Substitutions in a nanobody against a Runella lipocalin-like protein

The target is a lipocalin-like domain-containing protein from Runella: MNTPLKSIAFGILFIASLISCTKEPSLPPKERFLSDKPWYVTGYTVQLGSRYEDRLSAMPNCLKDDIYVFTAKKQYEYNAGTTKCDPNDPQVIHTGIWSLSEDGNTLKINIKTGDTGLGLYEYKVTELSEHMLQLQFSDGGFVYRLLFEHP

The starting nanobody, numbered sequentially rather than by an antibody scheme: QVQLVESGGGLVQPGGSLRLSCAASGFVSGIKFMAWFRQAPGKEREGVSWLLVGGDDATYVDSVKDRFTISRHNANNTVYLQMNMLKPEDTAIYYCAATERYPPLIFPGFYDYWGQGTQVTVSS

In silico complex, binder last:
């Protein structure tokens, strides 16, 4: 496709050309679901064997309104939302880089924390749709599941 | 750098109580959460309780709720775990952990600093 995406704004004025076309944005479909929207945690469980335990009710309330953003340019942002756990914290708590595997089943987040900290997080994507993101990871024999929703 | 030293473990009979301490030293001003984890023989390490530093929010996993209380003494940078009505199932090495990050998760991978652990044994 030779048309620069930056010029799209001028093309809108005359058409609603839906077609056809395979002129959709260059993002893979699952990356489009994930990108450029605010995600809020709405579920958190741990599974040991066949049992499930809710951990969302144990999460401090000041973390429950936090906002997770994955931009189309592969930037990751963790935002303190409406309430800050520490009032001296910045509104954007940390940033990083995200990537989604080609099959859409692995999400990696690399968070840079100052000069000494580097957080690389890898999650299995067990659900990703327009309004729902579910991530899974294992640690210490426990399987953790996080559910995020976009309003 | 942050250093964490646990103390207060020991042998206690079922129904008894223990109070664990975690003394933090070094560059502690950036710590956002302090937590207790435990690892029972033959089992995986699991979260027990955590405390938001700078606030009074304290959180517990269901299996210890109403029996364990996490608290903090700001003047000496010490976090405590009061464990009451102890059961044999509470037998484990208890670890203190701290992090400068705000994840929505309690699990070992988000904690940057760890103590060496203190043994708690609940047995008749």

None of these binders has been made or assayed, so all structures and binding effects are predictions.

The first mutant is G55R/L105M. In the starting parent, Gly55 in CDR2 has no stable contact, while Leu105 in CDR3 rests against target Tyr44 and Leu146. The modelled interface improves, and the mutant becomes the parent. Met105 gives up those contacts, but Arg55 lies along target Cys62 and Cys85 and hydrogen-bonds to the backbone of Lys84 and Cys85. Arginine's reach and hydrogen-bond donors may explain the gain, though neither substitution is tried alone.

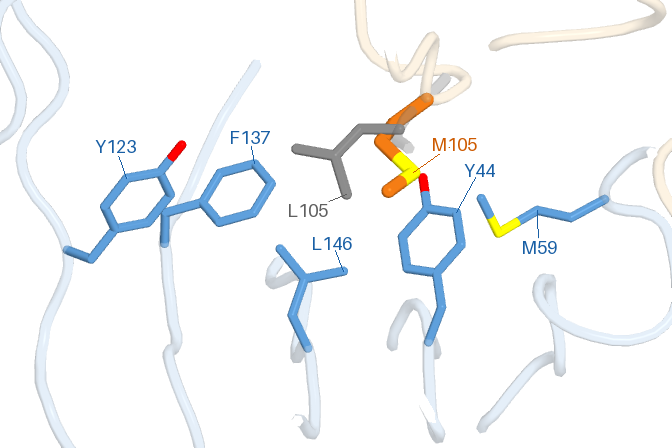
L105M near target Tyr44 and Leu146, with the old side chain gray, the new one orange and target residues blue. Throughout, dashed lines are the polar contacts of just the one model drawn; the text goes by what most predictions agree on, which may be fewer bonds.

Y102R/I106F changes two CDR3 residues. Tyr102 touches target Leu63, Tyr78, Cys85 and Ile93 and hydrogen-bonds to Asp89, while the backbone of Ile106 bonds to target Tyr44. Computed binding goes down sharply. The mutant cannot be placed reliably on the target, so no new contacts explain the loss.

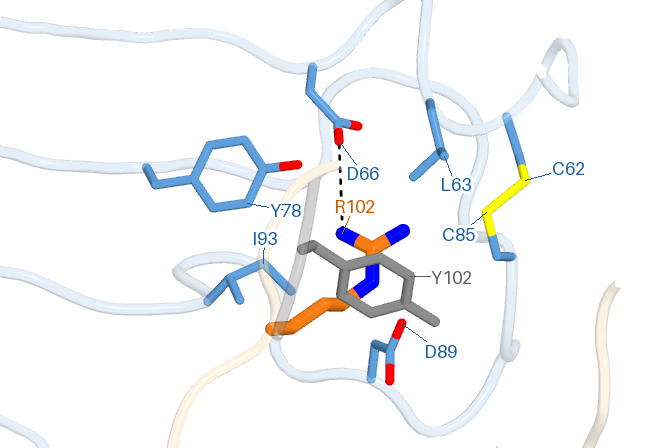
Y102R among target Leu63, Tyr78, Asp89 and Ile93.

G54A/I106F pairs the same replacement of Ile106 with one at Gly54, which has no lasting contact. This mutant ranks far higher and is carried forward. Ala54 meets target Asp86, the Phe106 backbone bonds to target Arg55, and the Tyr102 backbone bonds to target His94. The added methyl group and ring may seat both loops better. Phe106 is evidently acceptable, which casts suspicion on Y102R in the previous combination.

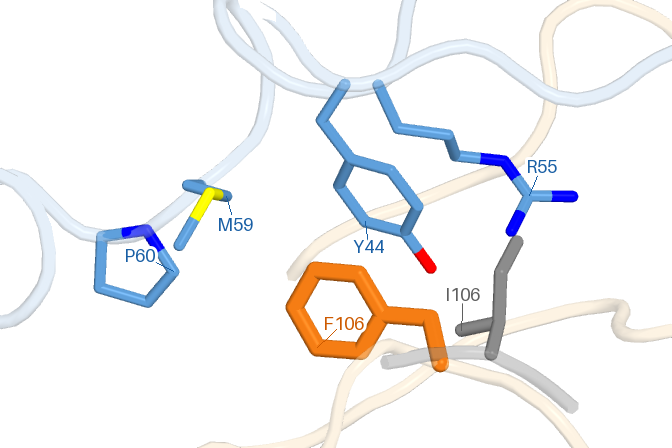
I106F beside target Tyr44, Arg55, Met59 and Pro60.

In F33Y/L52M/T59M, the original Phe33 grazes target Leu63, Leu52 touches target Pro60 and Cys85, and Thr59 hydrogen-bonds to the backbone of target Ala58. The predicted effect is negative. Met52 additionally reaches target Cys62 and Leu63, and Tyr33 adds nothing. Met59 cannot keep threonine's bond, and the bond to target His94 also goes. These losses may outweigh the wider packing.

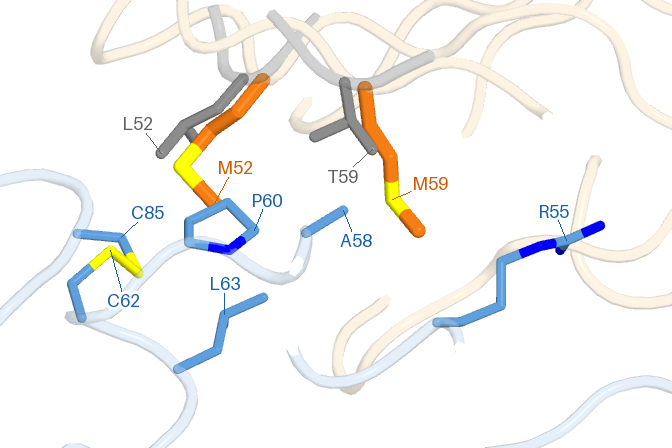
L52M and T59M near target Ala58, Pro60 and Cys85.

D57E/P103T/P104D replaces Asp57, which brushes target Pro60, along with Pro103, against target Tyr68 and Tyr78, and Pro104, against target Leu63. The set is predicted to strengthen binding and enters the parent. The longer Glu57 settles against target Pro60, Thr103 keeps both tyrosines, and Asp104 touches target Phe137 and hydrogen-bonds to Tyr123. Binder Arg45 gains a salt bridge to target Asp139, while binder Lys32 loses its bridges to target Asp86 and Asp89. Removing two rigid prolines perhaps lets CDR3 fit better.

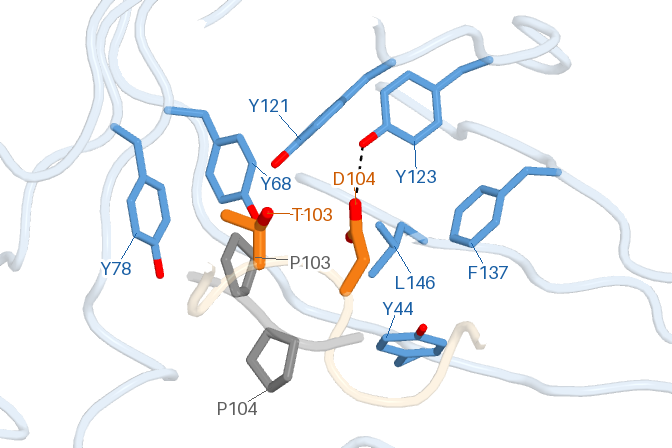
P103T and P104D with target Tyr68, Tyr78, Tyr123 and Phe137.

R55H/Y102D/F110L alters binder Arg55, bonded to the target backbone, Tyr102, bonded to target Asp89, and Phe110, which lies against target Tyr121 and Tyr123. The modelled interface deteriorates severely. No dependable binding arrangement emerges. Repulsion between Asp102 and target Asp89 is plausible, as is histidine falling short of arginine's partners.

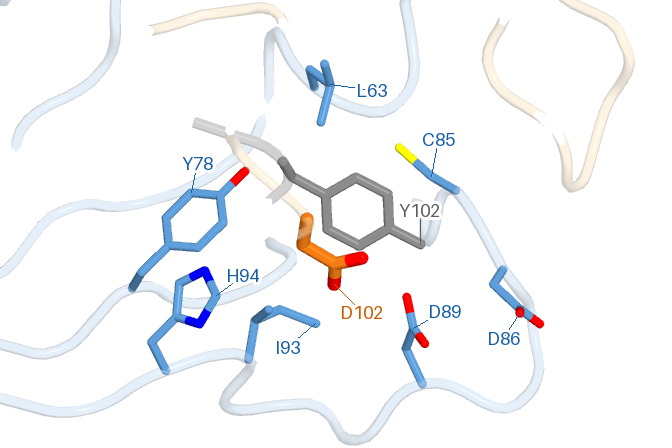
Y102D near target Tyr78, Asp86 and Asp89.

Next is F33Y/L52V/F106W. Phe33 now contacts target Pro60 and Leu63, Leu52 spans target Pro60 and Cys85, and Phe106 nestles among target Tyr44, Arg55, Ala58 and Met59. The mutant ranks far lower. Val52 keeps its partners, but Tyr33 makes only glancing contact, and Trp106 trades target Arg55 and Ala58 for Pro60 and Leu63. The nanobody shifts, possibly because tryptophan is too bulky here.

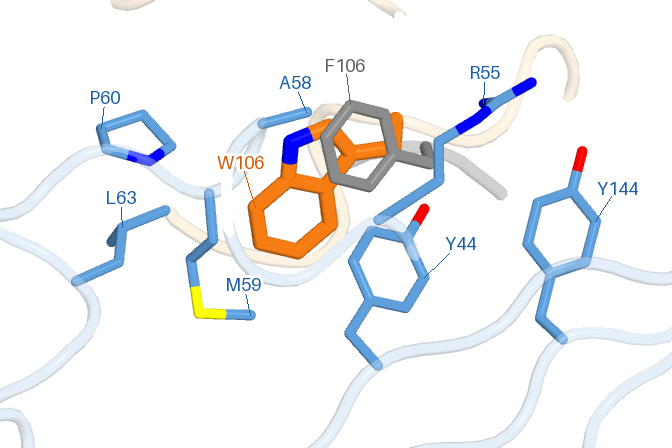
F106W among target Tyr44, Met59, Pro60 and Leu63.

L52A/T103I/F110Y revisits Leu52 together with Thr103 and Phe110, each of which touches a pair of target tyrosines. The predicted effect is strongly negative. Ala52 no longer reaches target Cys85, Ile103 leaves target Tyr68 and Tyr78 for Tyr121, and Tyr110 loses target Tyr123. Thinner packing at several sites probably contributes.

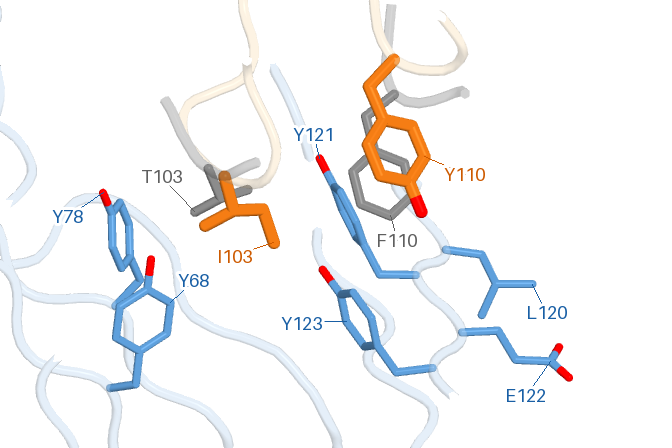
T103I and F110Y with target Tyr68, Tyr78, Tyr121 and Tyr123.

E57Y/T103G/F106V exchanges Glu57 on target Pro60, Thr103 on target Tyr68 and Tyr78, and Phe106 beside target Tyr44 and Met59. Computed binding falls steeply. The nanobody's position is too uncertain to read contacts, but glycine may loosen CDR3, and valine may underfill the space of the ring.

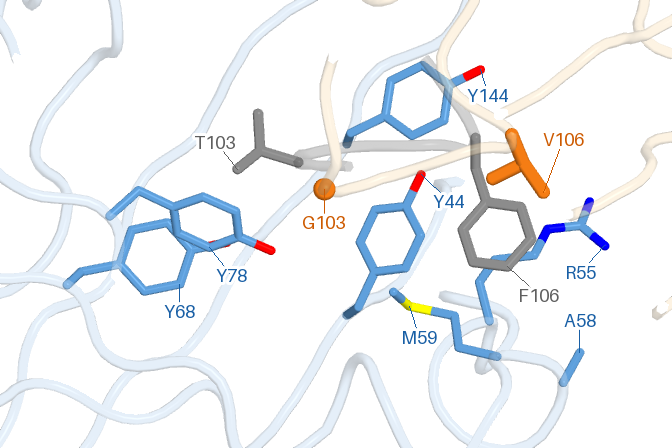
F106V and T103G near target Tyr44, Met59, Tyr68 and Tyr78.

F33L/T103A/F110V shrinks Phe33, on target Pro60 and Leu63, and the two residues facing the tyrosine pairs. The ranking is essentially unchanged, and the parent stays. Leu33 loses contact, Ala103 touches target Tyr78 and Tyr121, and Val110 retains Tyr121. Neither ring seems essential, although a new hydrogen bond from Asp104 to target Tyr68 may compensate.

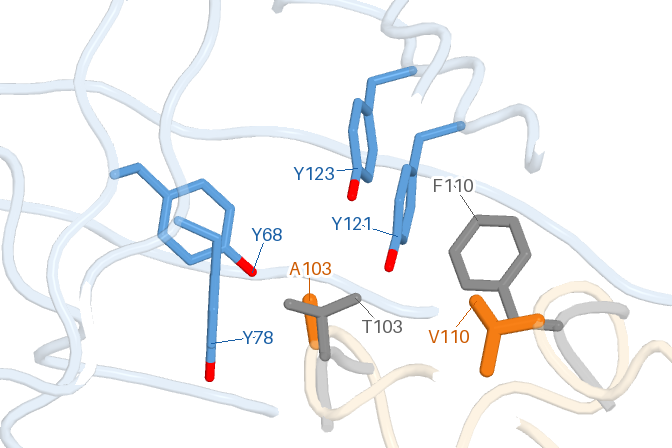
T103A and F110V beside target Tyr68, Tyr78, Tyr121 and Tyr123.

F33Y/F107L/F110Y adds hydroxyls to those same two rings and replaces Phe107, which covers target Phe137, Ser138, Asp139 and Tyr144. It is predicted to weaken binding greatly. Tyr33, Leu107 and Tyr110 lose target Pro60, Ser138 and Tyr123, respectively. Every mutant with tyrosine at binder position 33 or 110 ranks lower, suggesting that the hydroxyls fit poorly, though none isolates the effect.

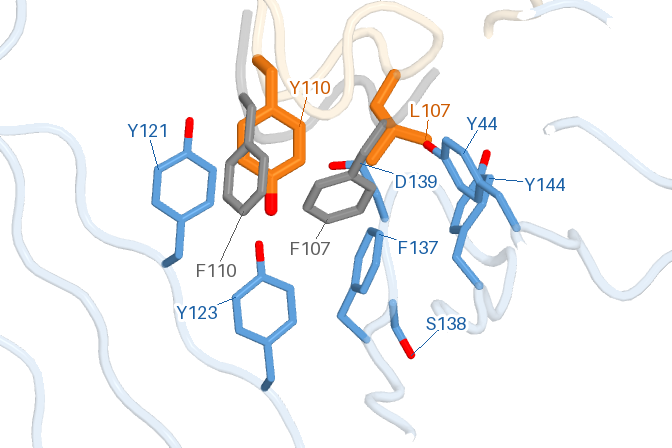
F107L and F110Y with target Tyr121, Tyr123, Phe137 and Tyr144.

F33N/T59S/P108D involves Phe33 on target Pro60 and Leu63, Thr59 on target Ala58, and Pro108 on target Asp139 and Tyr144. The modelled interface deteriorates markedly. Asn33 disengages, and Ser59 keeps the hydrogen bond without threonine's packing. Asp108 sits close to target Asp139, where the two negative charges probably repel.

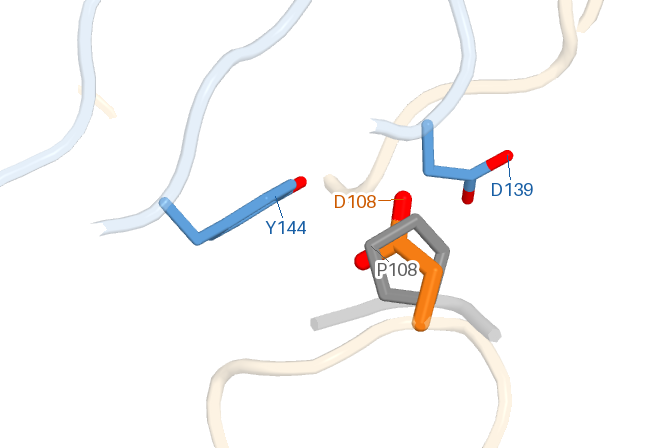
P108D beside target Asp139 and Tyr144.

Y102R/F110K puts positive charges in place of Tyr102, with its broad contacts around target Asp89, and Phe110, on target Tyr121 and Tyr123. Computed binding holds about level, so the parent is retained. Arg102 forms a salt bridge with target Asp89 and touches Ile93, while Lys110 lies against target Tyr121 and Phe137. Charge pairing may offset the lost ring. The contrast with Y102R/I106F suggests that tolerance for arginine depends on the surrounding sequence.

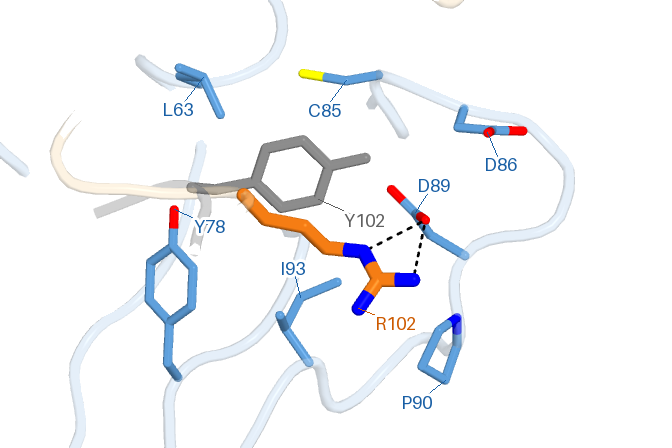
Y102R near target Asp86, Asp89 and Ile93.

R101G/D104A removes the side chains through which Arg101 hydrogen-bonds to target Tyr121 and Asp104 to target Tyr123. The predicted effect is roughly neutral, and neither substitution is kept. Gly101 skims target His94, and Ala104 still touches target Phe137. The lost bonds may matter little, or be balanced by restored Lys32 salt bridges and a bond from Thr103 to target Tyr68.

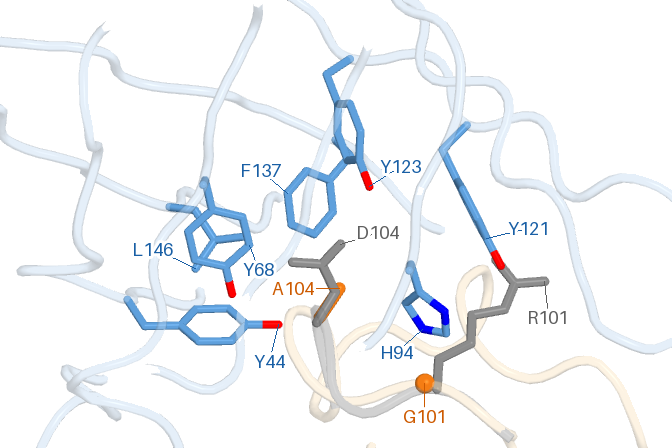
D104A and R101G with target His94, Tyr121, Tyr123 and Phe137.

R101A/F107L/F110K replaces Arg101 and Phe110, both on target Tyr121, and Phe107, beside target Phe137 and Tyr144. Computed binding goes up, making this the parent. Ala101 has no stable contact, Leu107 keeps most of phenylalanine's partners, and Lys110 rests on target Tyr121. Asp104 now touches and hydrogen-bonds to that tyrosine, perhaps using room left by arginine. Leucine's acceptability here points toward the tyrosines as the trouble in F33Y/F107L/F110Y.

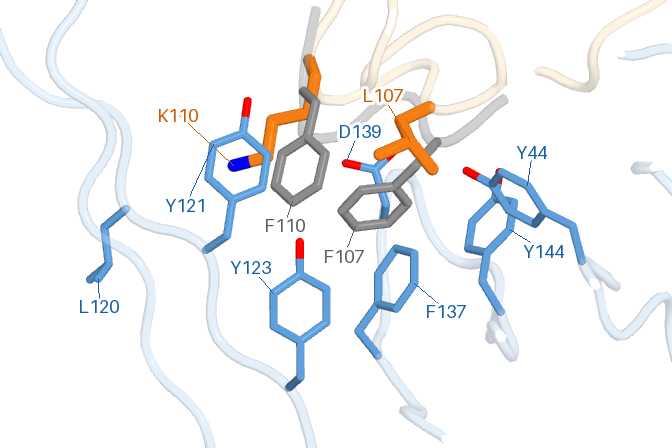
F107L and F110K among target Tyr121, Phe137, Asp139 and Tyr144.

D104N/L107V neutralizes Asp104, on target Tyr121, and shortens Leu107, on target Phe137, Asp139 and Tyr144. The mutant ranks about the same and is not adopted. Asn104 preserves the hydrogen bond and Val107 the same neighbors, so neither the charge nor the extra length appears necessary.

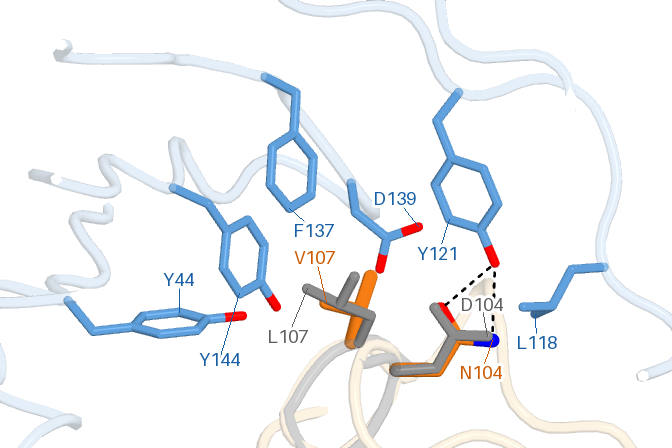
L107V and D104N near target Tyr121, Phe137 and Tyr144.

The best design overall carries G54A/G55R/D57E/R101A/P103T/P104D/L105M/I106F/F107L/F110K. It ranks far higher than the start, and its interface is predicted with confidence.

Its sequence is: QVQLVESGGGLVQPGGSLRLSCAASGFVSGIKFMAWFRQAPGKEREGVSWLLVARDEATYVDSVKDRFTISRHNANNTVYLQMNMLKPEDTAIYYCAATEAYTDMFLPGKYDYWGQGTQVTVSS

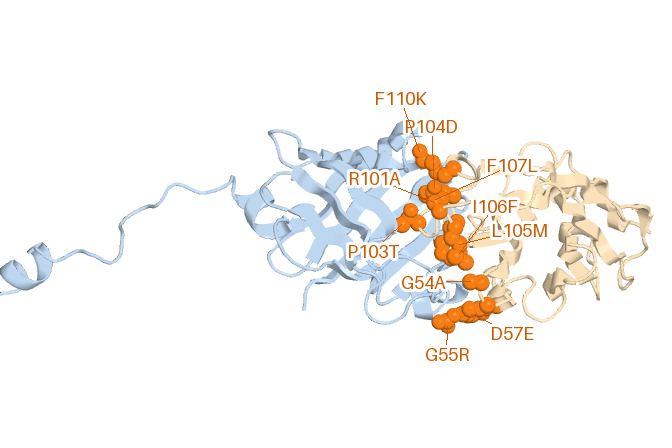
The final complex, with the target pale blue, the binder pale orange and side chains that differ from the start as orange spheres.

Against this target, the predictions favor an interface carried by CDR2 and CDR3. In CDR2, they favor a small Ala54 at target Asp86, a long hydrogen-bond donor, Arg55, at the backbone of target Lys84 and Cys85, and Thr59 bonded to target Ala58. Binder Leu52 and Glu57 gather around target Pro60, joined by Phe33 from CDR1 and Met105 from CDR3.

In CDR3, they favor a partner for target Asp89 at position 102, usually tyrosine, a small side chain at 103 near target Tyr78, and aspartate or asparagine at 104 for target Tyr121. Phenylalanine suits position 106 beside target Tyr44 and Met59. Position 107 accepts several hydrophobic residues against target Phe137 and Tyr144, lysine serves at 110, and 101 can be small.

The predictions disfavor aspartate at binder positions 102 and 108, close to target acids, tyrosine at 33 and 110, shortening Leu52, and making Phe106 larger or much smaller. Because the substitutions always come in groups, each of these preferences remains an inference.